# A helical minibinder against the RNA-binding domain of ribonuclease 3

A phenylalanine on one of the target's helices lay against two tyrosines of the starting binder. The target was the double-stranded RNA-binding (DRBM) domain of *Rhizobium etli* ribonuclease 3, and its partner was an 86-residue minibinder. All structures and binding outcomes here were computed, and none was measured.

Target sequence: DAKTELQEWSHAKFGVTPLYRVDERSGPDHDPRFKVTVEVAGIKPETGVERSKRAAEQVAATKMLEREGI

Starting binder: QNIIQRETRSTANYVKYLRERIEKLKAGKYGKGTKAERREDLRISLEYTKELAERVLERAERAGDEEEVKTLKELIKEIEELLKEL

Predicted starting complex, target first:
Amino acid sequence: DAKTELQEWSHAKFGVTPLYRVDERSGPDHDPRFKVTVEVAGIKPETGVERSKRAAEQVAATKMLEREGI
Amino acid sequence: QNIIQRETRSTANYVKYLRERIEKLKAGKYGKGTKAERREDLRISLEYTKELAERVLERAERAGDEEEVKTLKELIKEIEELLKEL
């Protein structure tokens, strides 16, 4: 899974752990949307938007992995 | 103080990583996607890292952290050279 891959890469390359933060929660209570940003120290952040926090985190992680050529 | 030192170290580590990726790109080792896409990703990352380094440099100068000032100026110069190599 993308979060695990990003964790392993971040730890192996830089000795740090990715940090995820929820930037925004929107939409009705029964159909919410979460905007999440992943940060790795010194690296341009990425964002994901999904119907759950965990799904948004996976999207953000996937984007970062693709950007970094992993 | 410790924060600036930590940020300087993180920036230096990422610049080293970006240098390695640029060398791989030049050798045709760029992973998934197209060479053009990976080059643009690297340009964006270098520009972001330069802006970050400039902000840390300003804080280091105000704090009188001369060691970090010297390091950050060298890092910014290296980033500018890497951008030319793309």
């Amino acid at each position: 899974d993308a979060k695990t891959e990003l964790q392993e890469w971040s730890h192996a390359k830089f000795g740090v752990t990715p940090l995820y933060r929820v930037d925004e929660r929107s939409g009705p209570d029964h159909d919410p949307r979460f905007k999440v940003t992943v940060e790795v120290a010194g690296i341009k952040p990425e964002t994901g938007v999904e119907r759950s926090k965990r799904a948004a985190e996976q999207v953000a992680a996937t984007k970062m992995l693709e950007r970094e050529g992993i | 103080q410790n924060i600036i030192q930590r940020e300087t170290r993180s920036t230096a580590n990422y610049v080293k990583y970006l240098r390695e990726r640029i060398e791989k790109l030049k050798a045709g080792k760029y992973g998934k996607g197209t060479k053009a896409e990976r080059r643009e990703d690297l340009r964006i990352s270098l520009e972001y890292t330069k802006e970050l380094a400039e902000r840390v440099l300003e804080r280091a100068e105000r704090a009188g952290d001369e060691e970090e000032v010297k390091t950050l100026k060298e890092l910014i110069k290296e980033i500018e050279e890497l951008l030319k190599e793309l």

That phenylalanine, F14, shared its helix with W9 and K13. The site also included a loop from A41 to P45 and a charged helical stretch, E66 to E68. The binder's first helix presented Y14 and Y17 to target F14, and R21 to target E68. Its second helix laid I44, Y48 and L52 along the loop. Each step mutated the parent, meaning the best design up to that point.

## Step 1: Y48L

Our calculations indicated that Y48L strongly disfavored complex formation. In the parent, Y48 extended from the second helix across target I43, K44 and P45. Leucine kept a hydrophobic surface, but the variant could not be placed on the target with confidence. The shorter side chain may have been unable to span the loop.

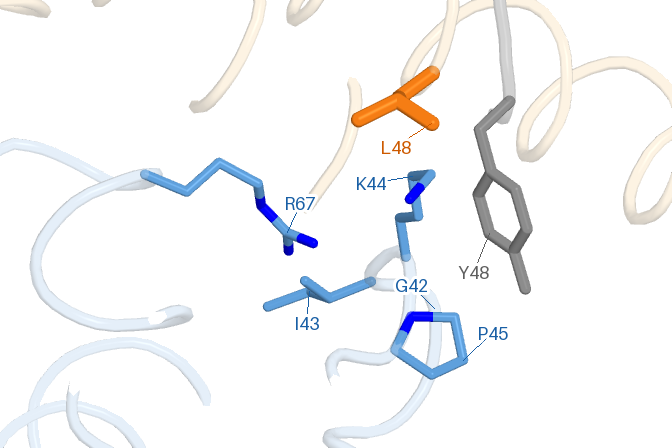
Y48L laid onto the parent's pose, with the old side chain gray, the new one orange, and target G42, I43, K44, P45 and R67 blue. These views use one predicted model apiece and draw its polar contacts as dashes; the text counts only contacts that most of the models share.

## Step 2: Y48V

The predicted interaction between the target and the Y48V variant suffered badly. No reliable bound arrangement emerged. Valine is shorter still than leucine and less comfortable in a helix, so it plausibly replaced little of the tyrosine's contact with the target loop.

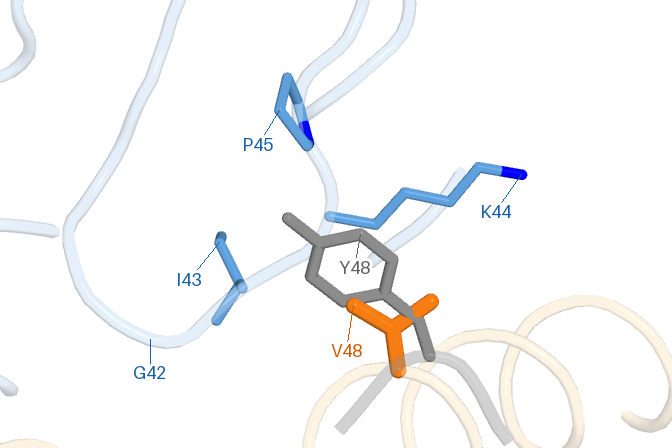
Y48V beside target G42, I43, K44 and P45.

## Step 3: Y14A

In the Y14A variant, the binder's modelled hold on the target was much weaker. Binder Y14, on the first helix, had rested against target F14 and I43 and hydrogen-bonded to E68. With alanine the binding geometry became uncertain, perhaps because a lone methyl group covered too little of this hydrophobic patch.

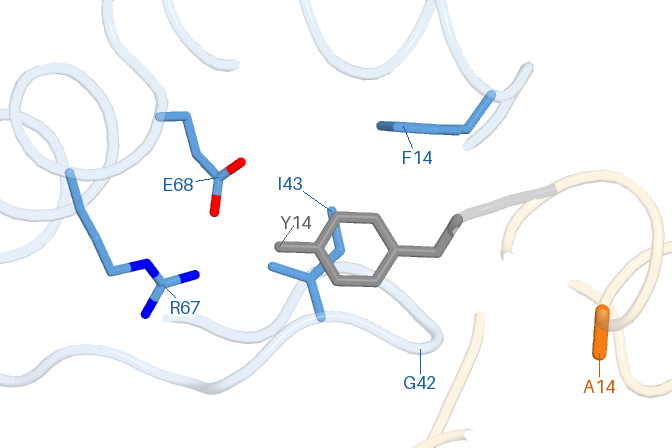
Y14A laid onto the parent's pose, near target F14, I43 and E68.

## Step 4: Y48D

With Y48D, the binder was predicted to bind far less tightly. Aspartate put a short, charged group where the tyrosine had covered target I43, K44 and P45. No dependable complex was available to inspect, but lost reach and the cost of stripping water from a carboxylate were both possible causes.

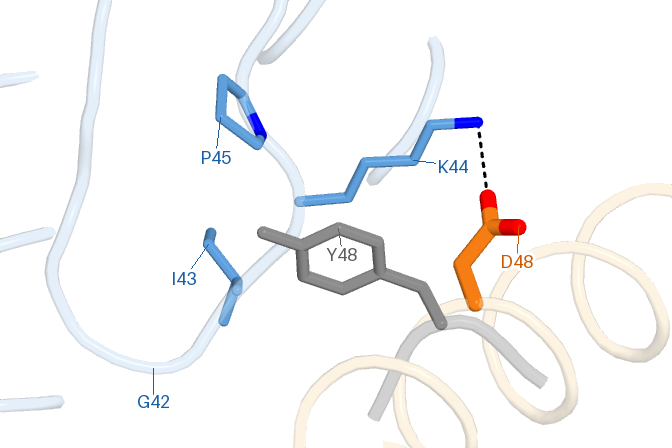
Y48D with target residues G42 through P45.

## Step 5: N13G

Grafting N13G onto the parent loosened its predicted grip. Binder N13 had only grazed target F14, so lost contact hardly explained why the variant lacked a well-defined placement. Glycine makes a backbone more flexible, and it may have unsettled the first helix next to binder Y14 and Y17.

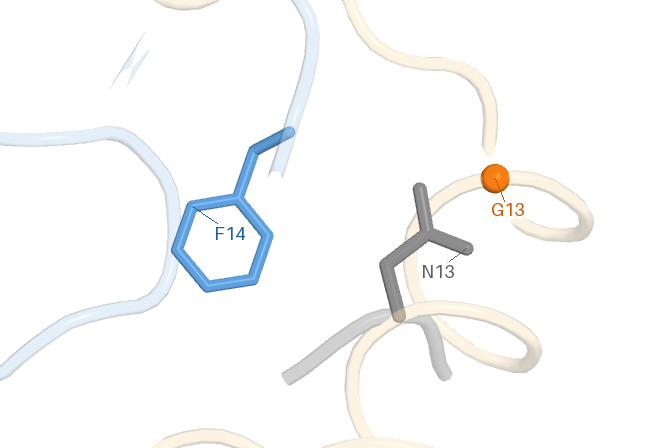
N13G superimposed on the parent's pose, beside target F14.

## Step 6: Y48A

In the model, Y48A rendered the binder much less sticky toward the target. The ring that had met the target loop was gone, and no convincing complex remained. Alanine suits helices well, so missing side-chain contact was a likelier cause than a weakened helix.

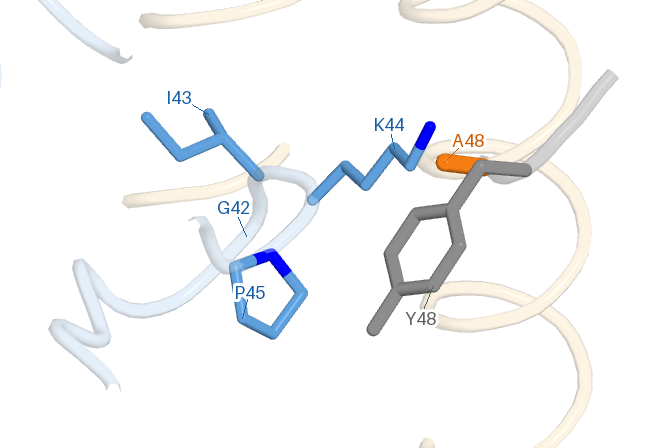
Y48A next to target G42, I43, K44 and P45.

## Step 7: Y48I

Our calculations indicated that Y48I weighed heavily against complex formation. Isoleucine, like leucine and valine, offered the target loop a compact, branched hydrocarbon and left the binder's position unresolved. Hydrophobicity alone was apparently insufficient here. The starting design remained the parent.

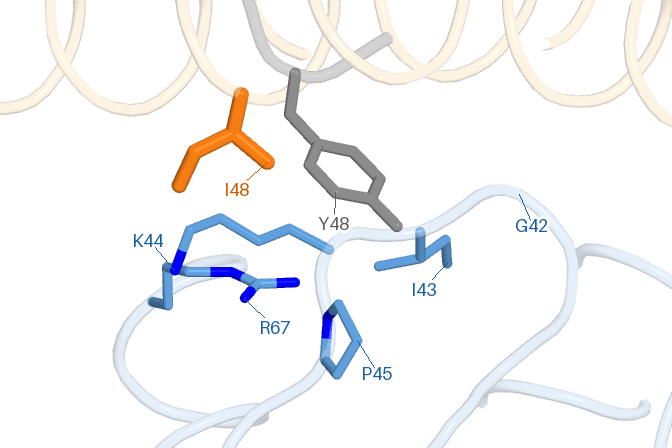
Y48I laid onto the parent's pose, with target G42 through P45 and R67.

## Step 8: Y14V

The predicted interaction between the target and the Y14V variant benefited greatly. Valine kept the contact with target F14 but gave up the tyrosine's contact with I43 and its hydrogen bond to E68, and the binder shifted. Binder S10 gained a hydrogen bond to the backbone of target F14, binder N13 settled against the same residue, and binder D41 formed a salt bridge with target K44. Binder Y48 lost its contact with that lysine.

Valine may have been large enough to hold the phenylalanine, unlike alanine, yet small enough to let its neighbors approach. The variant became the parent.

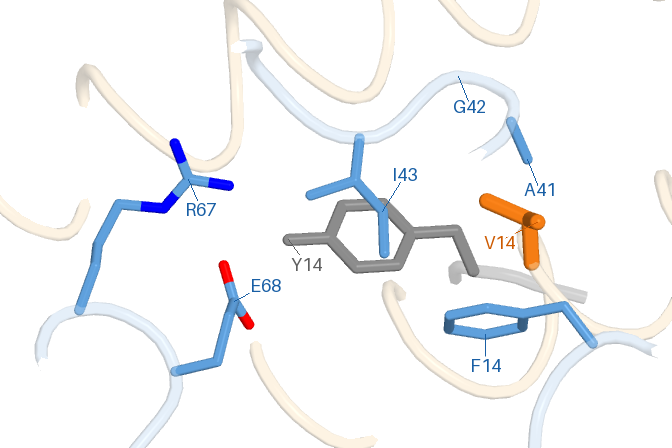
Y14V among target F14, A41, G42, I43, R67 and E68.

## Step 9: K35E

In the K35E variant, the binder's computed hold was stronger. Neither lysine nor glutamate at this second-helix position touched the target consistently, so the contacts did not explain the gain. Longer-range electrostatics or helix stability may have contributed. The parent now carried Y14V+K35E.

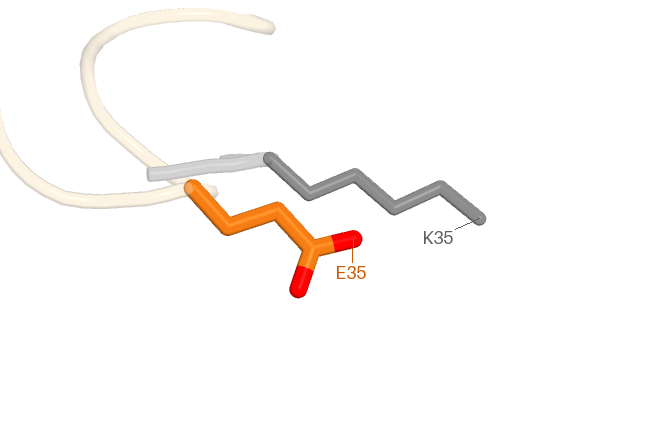
K35E, with no target residue near enough to be drawn.

## Step 10: S45R

With S45R, the binder was expected to bind much less tightly. Binder S45, on the second helix, had nestled against target I43 and hydrogen-bonded to the backbone of K44. The variant had no trustworthy bound structure. A serine hydroxyl must come close to make such a bond, and the space probably could not accommodate arginine.

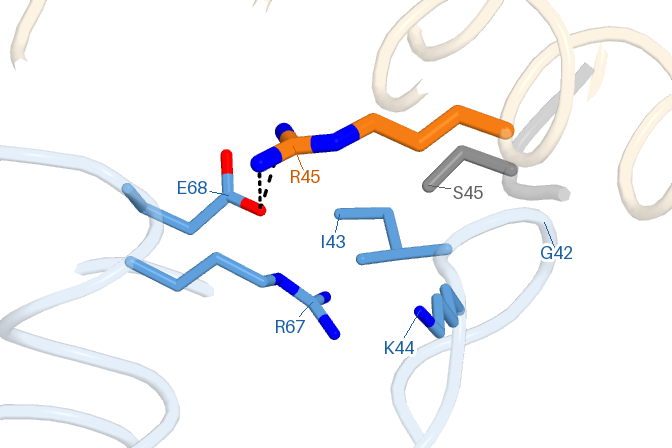
S45R near target G42, I43, K44, R67 and E68.

## Step 11: Y17E

Grafting Y17E onto the parent greatly loosened its modelled grip. Binder Y17, on the first helix, had lain against target W9, K13, F14, I43 and E68, with a hydrogen bond to E68. Glutamate retained only K13 and F14, adding a salt bridge to the lysine. Elsewhere, binder V14 reached target G42, while binder D41 and S45 lost their packing against target R67 and I43, respectively. The new ion pair apparently could not repay the loss of a broad aromatic surface.

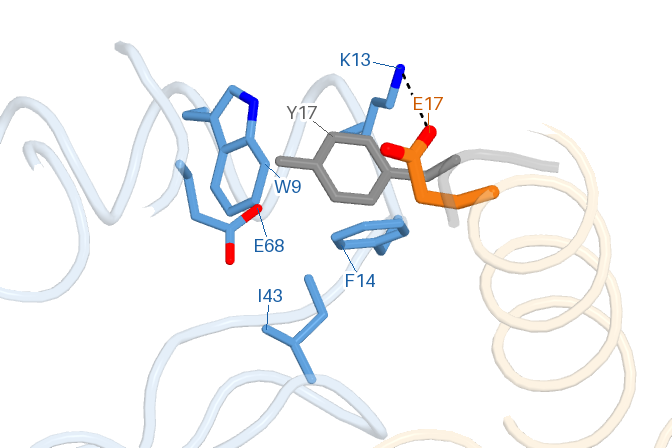
Y17E among target W9, K13, F14, I43 and E68.

## Step 12: Y30W

Y30W left the binder about as sticky toward the target as before, according to the prediction. Position 30 lay in a binder loop, where neither ring made lasting contact with the target. The larger indole presumably had nothing more to cover, and the mutation was not kept.

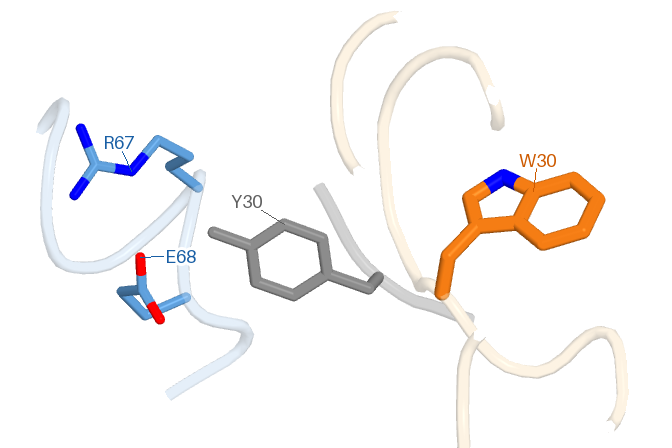
Y30W with target R67 and E68.

## Step 13: S45E

Our calculations indicated that S45E strongly disfavored association. Glutamate touched target K44 and formed a salt bridge with R67, but it lacked serine's bond to the loop backbone and sat near the like charge of target E68. Binder V14 gained contact with target A41, while binder S10 lost its hydrogen bond to target F14, binder Y17 left target W9, and binder D41 left target R67. As with arginine, a long side chain seemed to spoil a close fit.

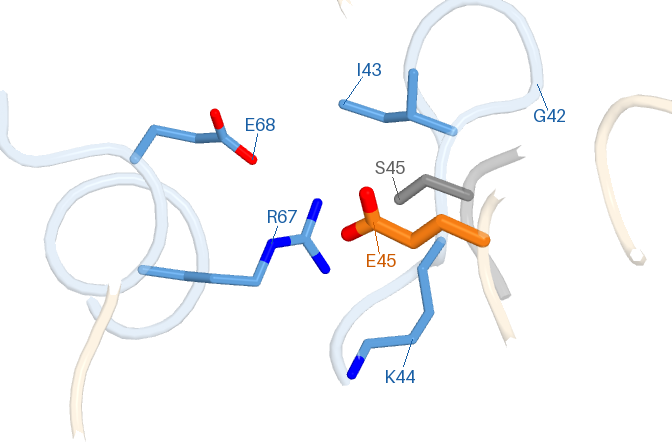
S45E beside target I43, K44, R67 and E68.

## Step 14: Y17K

The computed interaction between the target and the Y17K variant suffered severely. Lysine could in principle have paired with target E68, but no well-supported complex appeared. Its flexible chain was probably a poor substitute for a flat ring against target W9 and F14, and target K13 may have repelled it.

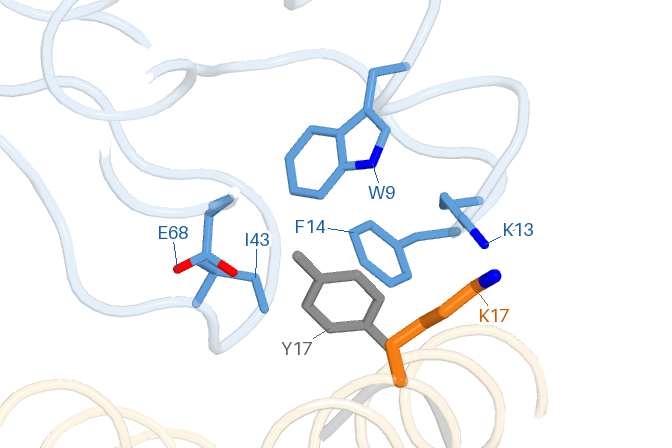
Y17K laid onto the parent's pose, with target W9, K13, F14, I43 and E68.

## Step 15: D41E

In the D41E variant, the binder's predicted hold was weaker. Both acids reached from the second helix to touch target K44 and R67, but only aspartate formed a salt bridge with K44. Since the charge was unchanged, the extra methylene likely carried the carboxylate out of position.

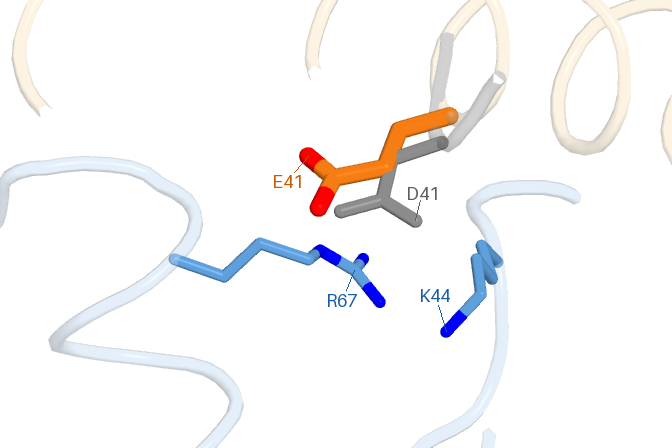
D41E with target K44 and R67.

## Step 16: Y17Q

With Y17Q, the modelled binder appeared to bind far less tightly. Glutamine could still donate a hydrogen bond, as tyrosine could to target E68, yet the variant found no clear seat on the target. This suggested that polar groups were inadequate without the ring's packing.

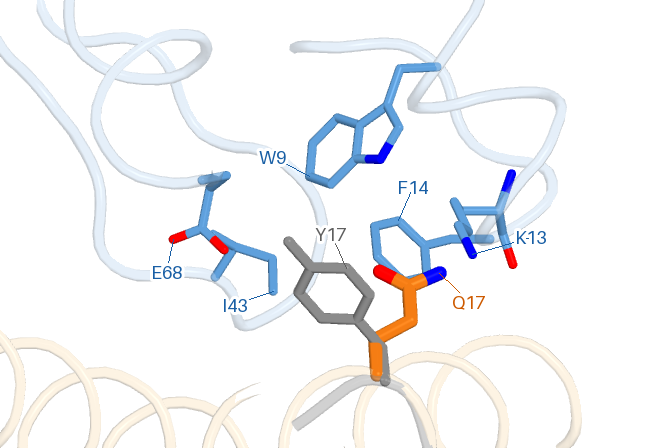
Y17Q superimposed on the parent's pose, among target W9, K13, F14, I43 and E68.

## Step 17: R21Y

Grafting R21Y onto the parent sharply loosened its computed grip. Binder R21, on the first helix, only brushed target E68 in this parent. Tyrosine hydrogen-bonded to that glutamate and met target F14, and the binder moved. Binder K24 gained a hydrogen bond to the E68 backbone, and binder Y30 and Y48 reached target R67 and I43, respectively.

However, binder Y17 lost target W9 and F14, and binder S10 lost its bond to the F14 backbone. The added ring seemed to displace contacts worth more than those it created.

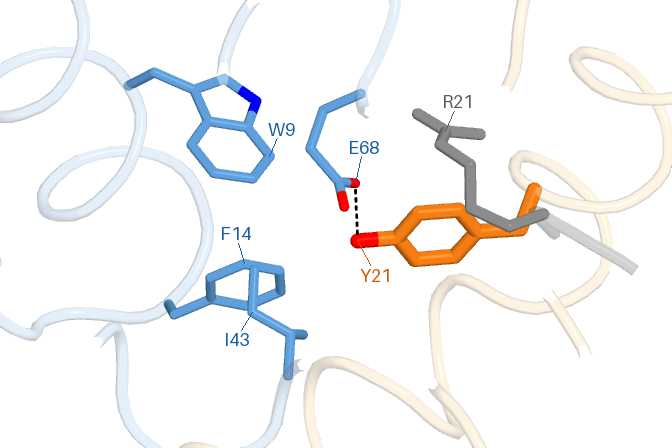
R21Y near target W9, F14, I43 and E68.

## Step 18: Y17S

Y17S was predicted to render the binder far less sticky. Serine preserved a hydroxyl but removed the ring that had carried it toward target E68, and the bound orientation was uncertain. Together with the other replacements, this pointed to a need for both reach and aromatic surface at binder position 17. The parent remained Y14V+K35E.

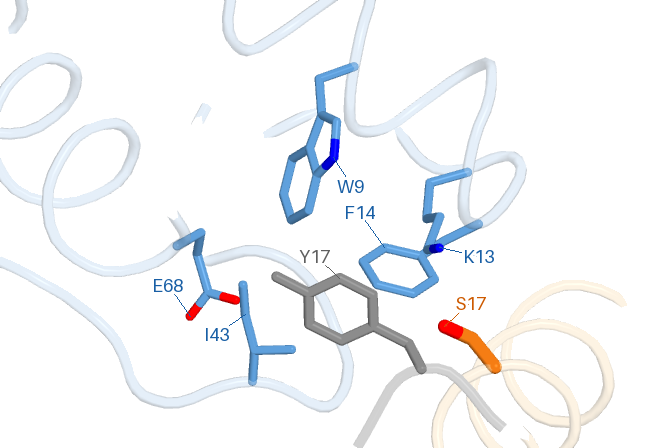
Y17S with target W9, K13, F14, I43 and E68.

## Step 19: Y48K

Our calculations indicated that Y48K favored complex formation, and it was retained. In this parent, binder Y48 lay against target G42 and P45 and hydrogen-bonded to E39. Lysine preserved the packing without the hydrogen bond.

Its long, unbranched chain may have supplied the reach that the shorter replacements lacked. Attraction to target E39 was possible, but no salt bridge was seen, so the contacts did not fully explain the gain. The earlier replacements also preceded the shift that came with Y14V, which limited the comparison.

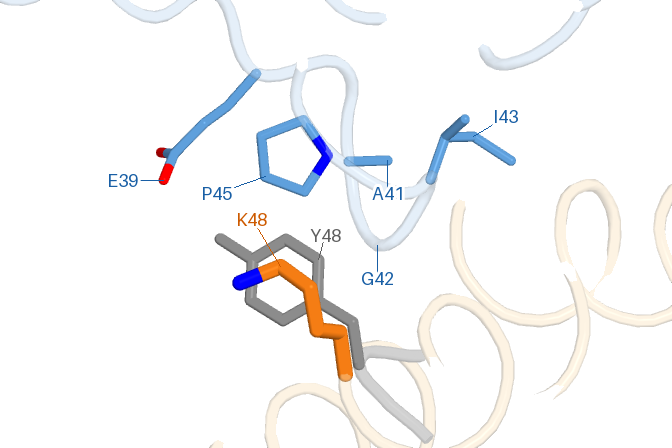
Y48K beside target E39, A41, G42, I43 and P45.

## The final design: Y14V+K35E+Y48K

The best design carried Y14V+K35E+Y48K. It was predicted to bind far better than the starting binder, and its interface was modelled with confidence.

Final binder: QNIIQRETRSTANVVKYLRERIEKLKAGKYGKGTEAERREDLRISLEKTKELAERVLERAERAGDEEEVKTLKELIKEIEELLKEL

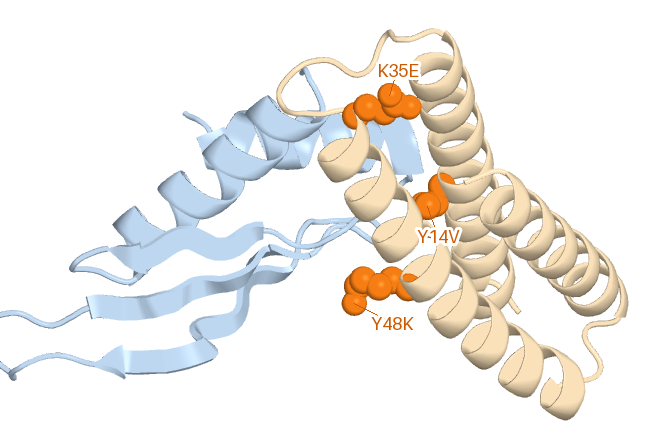
The whole final complex, with the target pale blue, the binder pale orange and the side chains changed by Y14V+K35E+Y48K as orange spheres.

## What the target wanted from a binder

Around target F14, the predictions favored one large aromatic residue with smaller neighbors. Binder Y17 spanned target W9, K13, F14, I43 and E68, and none of the non-aromatic replacements tried could stand in for it. Binder position 14 did best with a compact hydrophobic side chain, valine, alongside N13 against the phenylalanine and S10 bonded to its backbone.

Along the target loop, the models favored a small hydrogen-bonding residue at binder position 45 and a long side chain at 48, where lysine lay across target G42 and P45. Binder I44 and L52, which were never varied, added nonpolar contact with target K44 and A41. Salt bridges completed the final interface, joining binder D41 to target K44, binder R21 to target E68, and binder K32 to target E66. Glutamate was preferred to lysine at binder position 35, although it made no steady contact.

The predictions argued against glycine at binder position 13, alanine at 14, loss of the ring at 17, tyrosine at 21, a longer acid at 41 and long charged residues at 45. Short or branched residues at 48 also fared poorly, at least in the starting design. New salt bridges and hydrogen bonds did not improve predicted binding when they came at the expense of the packing around target W9 and F14.